The starting design was a nanobody modelled against the helices of a plant SNARE 13-like protein. Its CDR2 loop supplied much of the contact, with CDR1 and CDR3 resting on neighbouring parts of the target.

Target sequence: MASELQMSPQLEQIDGEIHDNFRALANGFQKLDKIKDPNRQSKQLEELTGKMRECKRLIKEFDRELKDEESGNSPEINKQLNERKQSLIKELNSYVALRKTYMSSLGNKRVELFDMGPGGSDPAAEDNVQMASCEI

Starting nanobody: QVQLQESGGGLVQPGGSLRLSCAASGSDFILYIMGWYRQAPGKQREQVATIMGLSVTDYADSVKGRFTISRDNAKNTVYLQMNSLKPEDTAVYYCNARRFLGGGGSVDSWGQGTQVTVSS

Here is the predicted structure of the unmutated complex.
Amino acid sequence: MASELQMSPQLEQIDGEIHDNFRALANGFQKLDKIKDPNRQSKQLEELTGKMRECKRLIKEFDRELKDEESGNSPEINKQLNERKQSLIKELNSYVALRKTYMSSLGNKRVELFDMGPGGSDPAAEDNVQMASCEI
Amino acid sequence: QVQLQESGGGLVQPGGSLRLSCAASGSDFILYIMGWYRQAPGKQREQVATIMGLSVTDYADSVKGRFTISRDNAKNTVYLQMNSLKPEDTAVYYCNARRFLGGGGSVDSWGQGTQVTVSS
């Protein structure tokens, strides 16, 4: 259970917000699976993309706070916190990959054109995939 | 299609523990919602636990606090740690993988099941 890792109140707050967002993402993809209308699917994907962007921001915040606390922690605690950070990144990447599956599987040019349009592709889709991978 | 193989079932005394494993073959394991379901004689199959991603879990009320679902994506394996087992937990336990198809709909894959018997 999460209670085995000792975190400062600041890190616990950020971690909790990230978990809340992961729950919302999981629920949102399950809801998306039940939507048949391509336009409603695109709108739902847009909302999920926004939540992924928020998760990325929170993970960056977690990383900054972890680094600020680093000198005050034992090396073992810092190792555990970094492993926690990597776990958060891996989970976000799983939702990014799932979004990619929906983009490909829809096969509709409206969603692809929205993401790949001239000079105005969906920045959240491309940013989330690349930025989540780059944080490793 | 993903193929699922359960292991770890057996006979155990009340209060004991078992760990079930479910190995999945195939690619894109992280994209599946993995789950454990059980079916006791004369009853319908019921959800025990599910996991999406690495951390989003749901449990049946009857097993909360006693059972823990987890997954190891490097090994394409999902686990069910069962502690404080009771005779009412006796059932065939099935691994499930649900894949979203995109564009609406999903497909379920099921393992063959593994028997768990809790008896003194």
């Amino acid at each position: 259970m999460a209670s085995e890792l000792q975190m400062s109140p600041q890190l616990e707050q950020i971690d909790g917000e990230i978990h809340d967002n992961f729950r919302a993402l999981a629920n949102g993809f399950q809801k998306l699976d039940k939507i048949k209308d391509p336009n409603r699917q695109s709108k739902q994907l847009e909302e999920l993309t926004g939540k992924m962007r928020e998760c990325k921001r929170l993970i960056k915040e977690f990383d900054r706070e972890l680094k600020d606390e680093e000198s005050g922690n034992s090396p073992e605690i810092n190792k555990q916190l970094n492993e926690r950070k990597q776990s958060l990144i891996k989970e976000l990447n799983s939702y990014v990959a799932l979004r990619k599956t929906y983009m490909s599987s829809l096969g509709n040019k409206r969603v692809e054109l929205f993401d790949m349009g001239p000079g105005g592709s969906d920045p959240a889709a491309e940013d989330n995939v690349q930025m989540a991978s780059c944080e490793i | 299609q993903v193929q699922l193989q359960e292991s770890g079932g057996g006979l155990v005394q009340p209060g004991g523990s078992l760990r079930l494993s479910c190995a999945a073959s195939g690619s894109d394991f992280i994209l599946y919602i993995m789950g454990w379901y059980r079916q006791a004689p004369g009853k319908q199959r019921e959800q025990v636990a599910t996991i999406m991603g690495l951390s989003v879990t749901d449990y049946a009320d009857s097993v909360k606090g006693r059972f823990t679902i987890s997954r190891d994506n490097a090994k394409n394996t999902v686990y069910l740690q069962m502690n404080s087992l009771k005779p009412e937990d006796t059932a065939v336990y099935y691994c499930n993988a649900r894949r979203f198809l995109g564009g609406g709909g999903s497909v379920d894959s099921w393992g063959q099941g593994t028997q768990v018997t809790v008896s003194s």

Residues are numbered sequentially along each chain, not by an antibody scheme. Every structure and outcome here is a prediction, with no measured affinity behind it. Each mutant was compared with the parent, meaning the best design up to that point, and all edits refer to the nanobody.

The first mutant carried T57S in CDR2, where the backbone of Thr57 hydrogen-bonded to target Arg23. The predicted effect was strongly negative. Serine kept that bond, but a distant one, between binder Gly105 and target Asp33, disappeared. The local contacts do not explain so large a loss, though threonine's branched side chain may have helped hold the backbone extended.

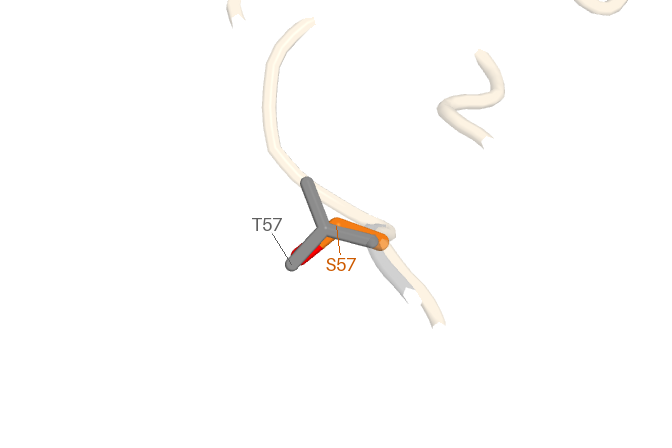
T57S is shown with no target residue near enough to draw; in close-ups the old side chain is gray, the new one orange and target residues blue. Here and below, any dashes link polar atoms that lie close in one sampled model; the text counts only contacts that most of the models share.

D58N changed the adjacent aspartate, which formed a salt bridge with target Arg23. This mutant was less likely to bind, by the model. Asn58 only grazed the arginine, and the Gly105 bond was again missing. Asparagine has nearly the shape of aspartate without its charge, so the charge was probably what mattered.

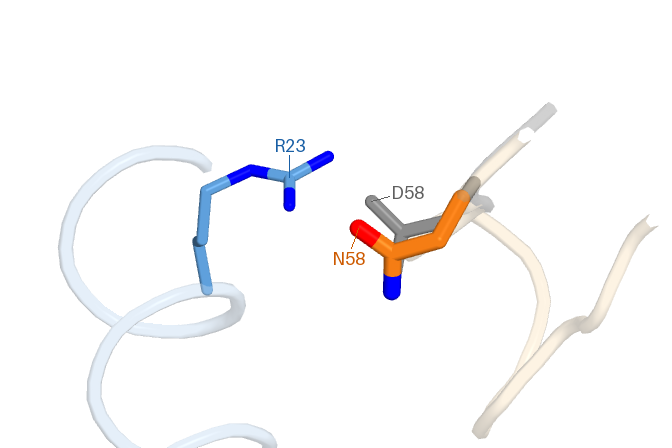
D58N is shown with target Arg23.

G53L added a side chain to a CDR2 glycine that lightly touched target Glu91, Ser94 and Tyr95. It was predicted to be severely damaging. Leu53 packed against target Tyr95 and Leu98, but the nanobody sat in a different pose. The original arrangement probably had no room for it, a reminder that new hydrophobic contacts can come at the expense of the overall fit.

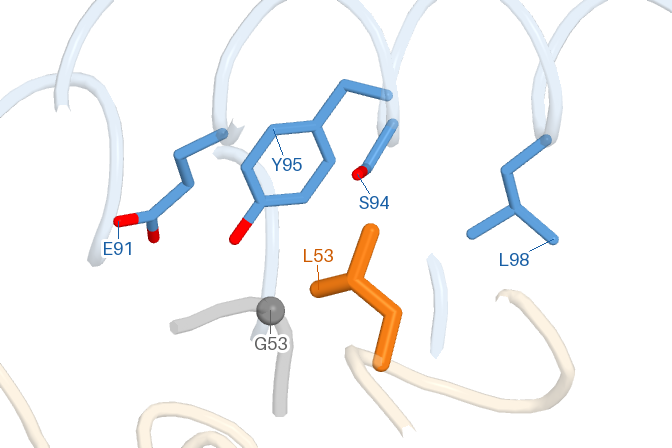
G53L is shown with target Glu91, Ser94, Tyr95 and Leu98.

T57I/L101T paired edits in CDR2 and CDR3. Both old residues made backbone hydrogen bonds, Thr57 to target Arg23 and Leu101 to target Ser105. The predicted effect was negative. Ile57 retained its bond, whereas the new threonine merely brushed the target's own Thr101. Binder Leu31 also lost its packing on target Leu98, binder Leu54 lost its packing on target Glu91, and the Gly105 bond went. This mutant alone could not show which edit was responsible.

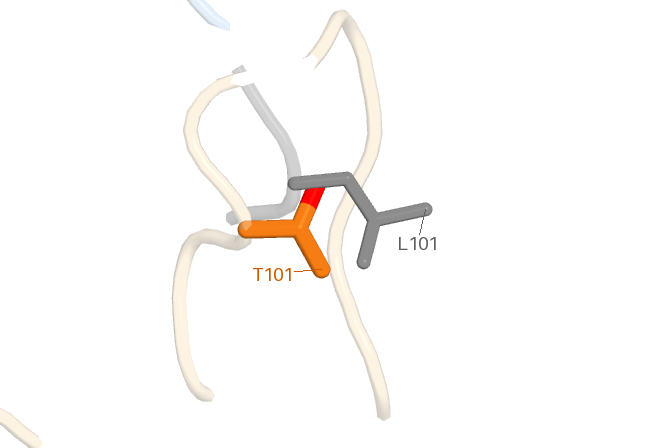
The L101T edit is shown, with no target residue close enough to draw.

R98Y/G103M altered two CDR3 residues. Arg98 had no consistent contact with the target, while Gly103 lay lightly against target Ile35, Gln41, Tyr102 and Leu106. By the model, the pair made binding far less likely. No reliable pose emerged. Methionine may have crowded the target or restricted the glycine-rich loop, or tyrosine may have disturbed the loop's base, but the two effects could not be separated.

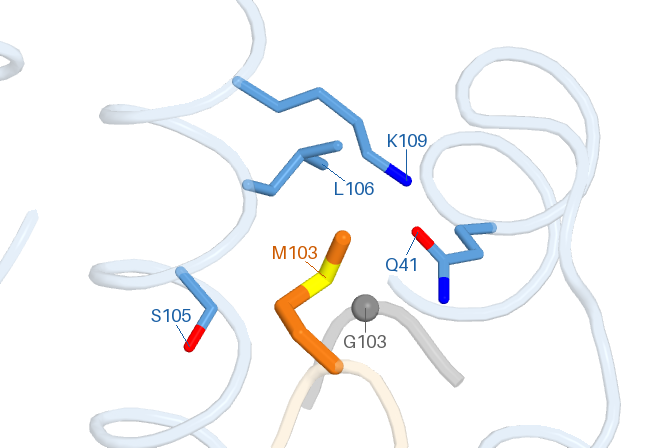
G103M is shown with target Gln41, Ser105, Leu106 and Lys109.

F100N replaced a CDR3 ring that packed against target Gln30, Asp33, Leu98 and Tyr102. The edit was predicted to be highly damaging, and the model could not place the nanobody with confidence. A polar amide may have been ill suited to this partly hydrophobic spot, where it could shed water without finding good hydrogen-bond partners.

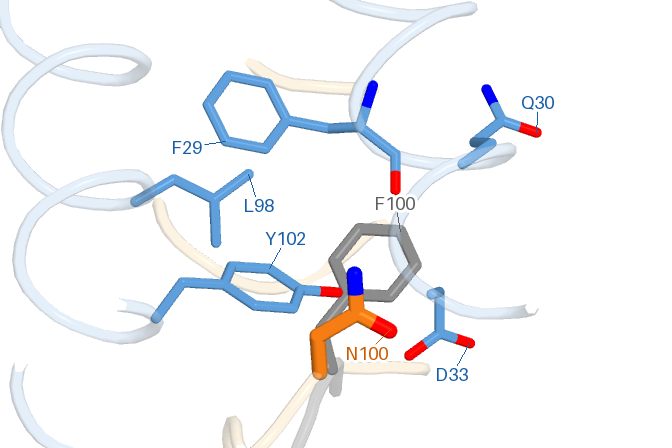
F100N is laid onto the parent's pose, with target Phe29, Gln30, Asp33, Leu98 and Tyr102.

Back in CDR2, S55H changed a serine that hydrogen-bonded to target Glu91 through both backbone and side chain. Its predicted effect was sharply negative, leaving no dependable pose. A small hydroxyl and a backbone amide can hold a carboxylate together at close range, and a histidine ring was probably too bulky to reproduce that geometry.

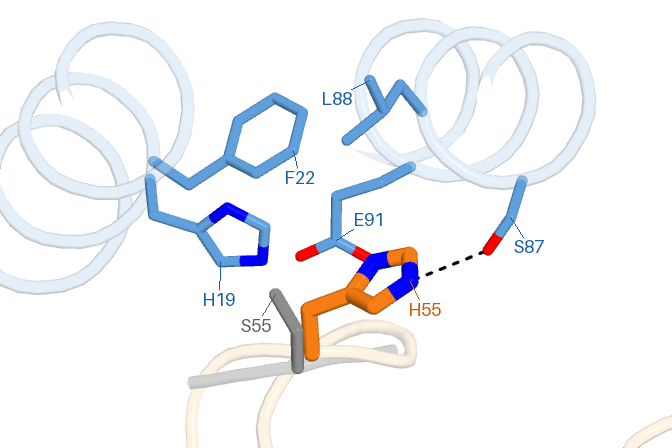
S55H is shown with target His19, Phe22, Ser87, Leu88 and Glu91.

S106L exchanged a CDR3 serine that hydrogen-bonded to target Asp33. This mutant was much less likely to bind, according to the model, which again found no convincing placement. Leucine has no hydroxyl to offer, and it presumably put nonpolar bulk beside a charged group that prefers water or a polar partner.

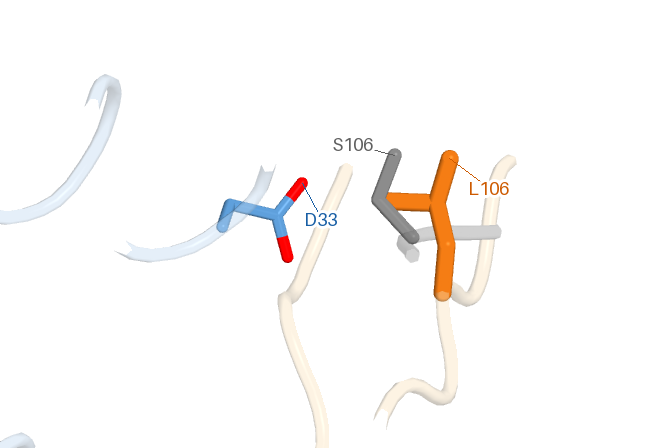
S106L is laid onto the parent's pose, with target Asp33.

In CDR1, I33R replaced an isoleucine that packed against target Gln30. The edit was predicted to be advantageous. Arg33 hydrogen-bonded to that glutamine, although binder Phe100 no longer packed on target Tyr102. A long side chain tipped with hydrogen-bond donors plausibly suited this polar patch better than a short hydrocarbon. The mutant became the parent.

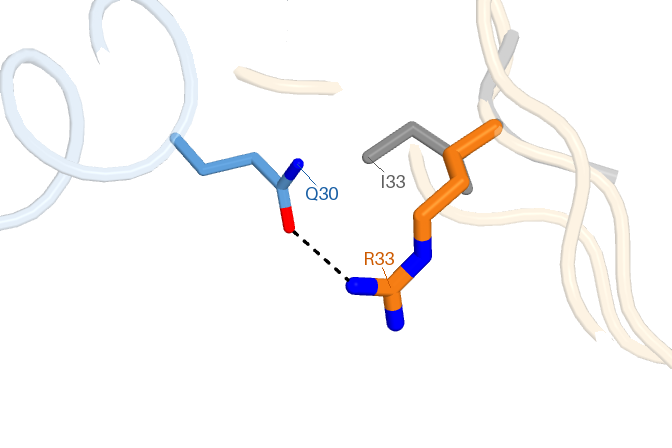
I33R is shown with target Gln30.

F100G removed the ring at position 100, which in the new parent packed on target Gln30 and Asp33. By the model, binding became more likely. Gly100 made only glancing contact with target Asp33 and Tyr102. Binder Arg33 switched from hydrogen-bonding with target Gln30 to packing against it, binder Met52 lost its packing on Gln30, and a backbone bond from binder Ser106 to target Asp33 vanished.

These contacts do not readily explain a gain. Glycine may have freed the loop or made room for Arg33, without introducing a polar side chain as asparagine had. F100N was tested before Arg33 was present, however, so the comparison is imperfect. F100G was carried forward alongside I33R.

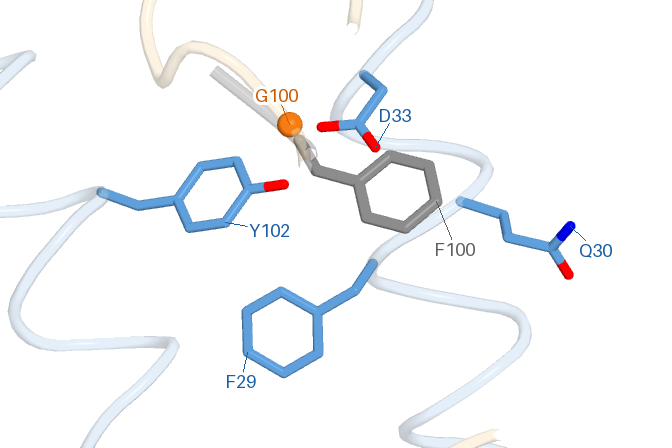
F100G is shown with target Phe29, Gln30, Asp33 and Tyr102.

T57I then appeared by itself, with the parent's Thr57 still bonded through its backbone to target Arg23. It was predicted to be tolerated, with essentially no change, and the parent stayed. Ile57 preserved the bond. Isoleucine and threonine both branch at the beta carbon and serine does not, which suggests that shape mattered more here than the hydroxyl. The result also cast suspicion on L101T in the earlier pair, although the parent had since changed.

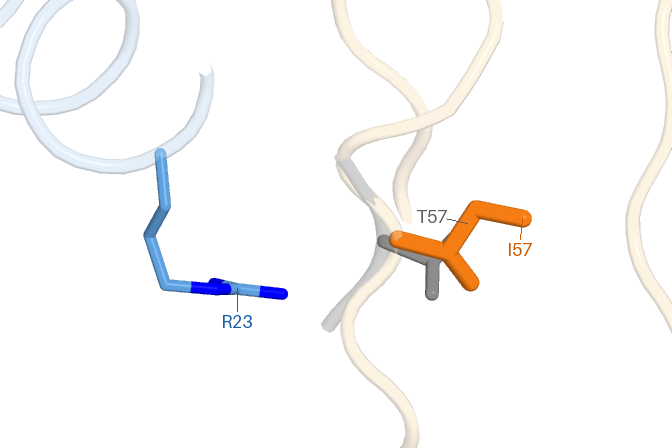
T57I is shown with target Arg23.

R98K swapped one positive residue for another at a CDR3 position with no lasting target contact. The predicted effect was neutral, and the edit was not kept. Lys98 likewise stayed clear of the target, so there was probably little for this conservative exchange to alter.

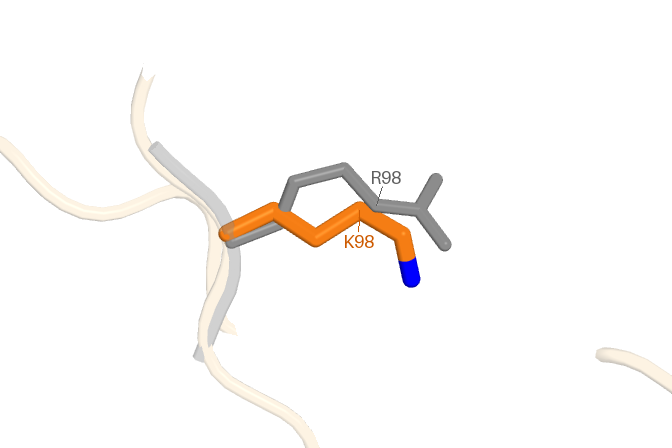
R98K is shown, with no target residue within drawing range.

Next door, R99K changed an arginine that only skimmed target Thr101. The mutant was about as likely to bind as the parent, by the model, and was also left behind. Lys99 made no regular contact, implying that the arginine's light touch had contributed little.

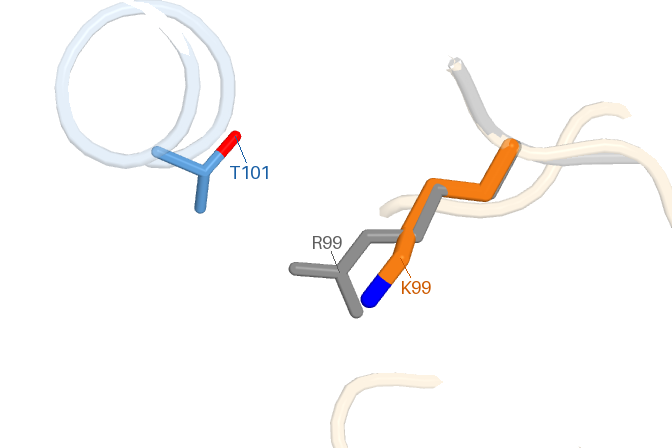
R99K is shown with target Thr101.

G53Y put an aromatic ring on the CDR2 glycine lying close to target Glu91, Ser94 and Tyr95. The predicted effect was very negative. This time no trustworthy pose was found at all. With leucine and tyrosine both faring badly, the likely lesson was that this position allows a close approach only without a bulky side chain.

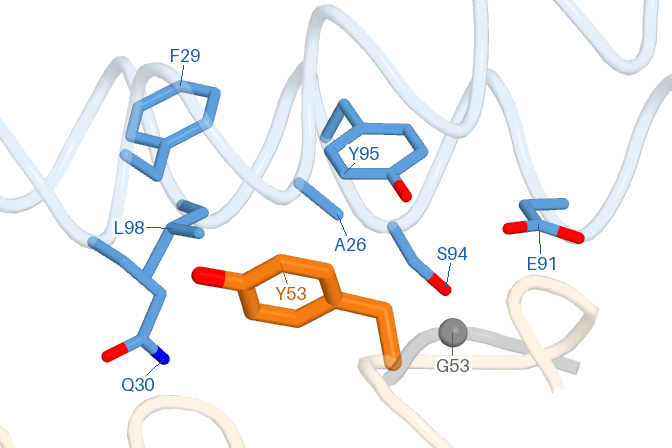
G53Y is shown with target Ala26, Phe29, Gln30, Glu91, Ser94, Tyr95 and Leu98.

I30P/L101N combined edits in CDR1 and CDR3. Ile30 packed on target Ser94, while Leu101 by now had only faint contact with target Asp33 and Ser105. Together they had a positive predicted effect. Pro30 just brushed Ser94, Asn101 had no persistent contact, and binder Leu54 lost its packing on target Lys90, so the contacts do not account for the improvement. Proline may have stiffened CDR1, or asparagine may have suited an exposed loop better than leucine, but neither was tested alone. Both edits were kept.

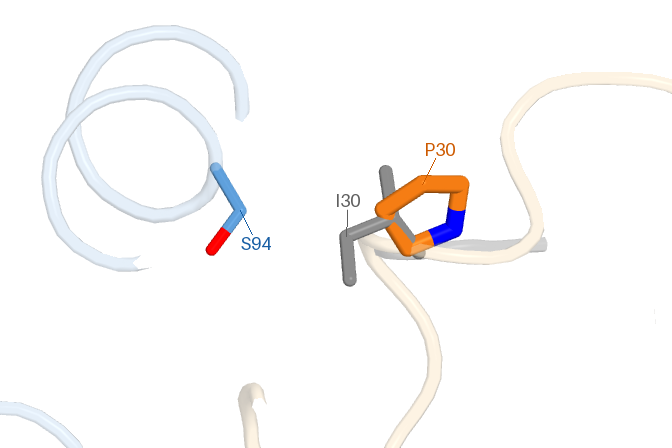
The I30P edit is shown with target Ser94.

That mutant was the best design overall. It differed from the start by I30P/I33R/F100G/L101N, had a confidently modelled interface, and was far more likely to bind, by the model.

Final nanobody: QVQLQESGGGLVQPGGSLRLSCAASGSDFPLYRMGWYRQAPGKQREQVATIMGLSVTDYADSVKGRFTISRDNAKNTVYLQMNSLKPEDTAVYYCNARRGNGGGGSVDSWGQGTQVTVSS

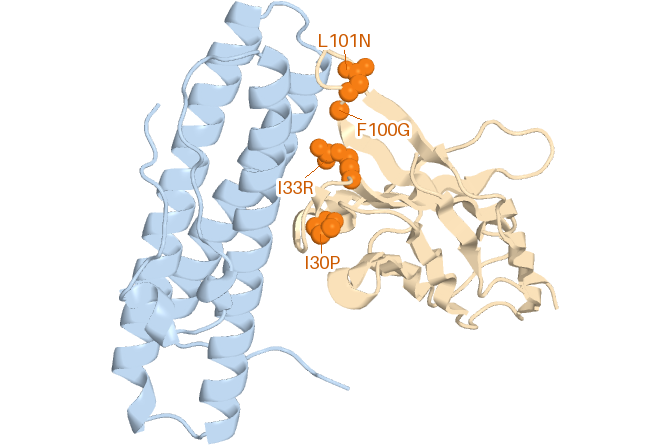
The final complex is shown with the target pale blue, the binder pale orange and the side chains that differ from the start as orange spheres.

For this target, the predictions favor a close-fitting CDR2. That means glycine at binder position 53, a small hydrogen-bonding serine at 55 for target Glu91, and a beta-branched residue at 57 with a negative charge at 58, both engaging target Arg23. Nonpolar side chains provided packing in the final model, though they were never varied: binder Leu31 on target Ala97 and Leu98, Met52 on Ala26 and Tyr95, Leu54 on Ser87 and Glu91, and Val56 on Phe22, Arg23 and Ala26.

In CDR1, the predictions favor arginine at 33, which ended up packing on target Gln30 and hydrogen-bonding to the backbone of target Ala26. In CDR3 they favor glycine at 100, at least alongside that arginine, with binder Gly105 bonding backbone to backbone with target Asp33. Pro30 and Asn101 are supported only as a pair. The changes the predictions warn against are bulk at 53 or 55, serine at 57, loss of the charge at 58, asparagine at 100, leucine at 106, and the R98Y/G103M combination.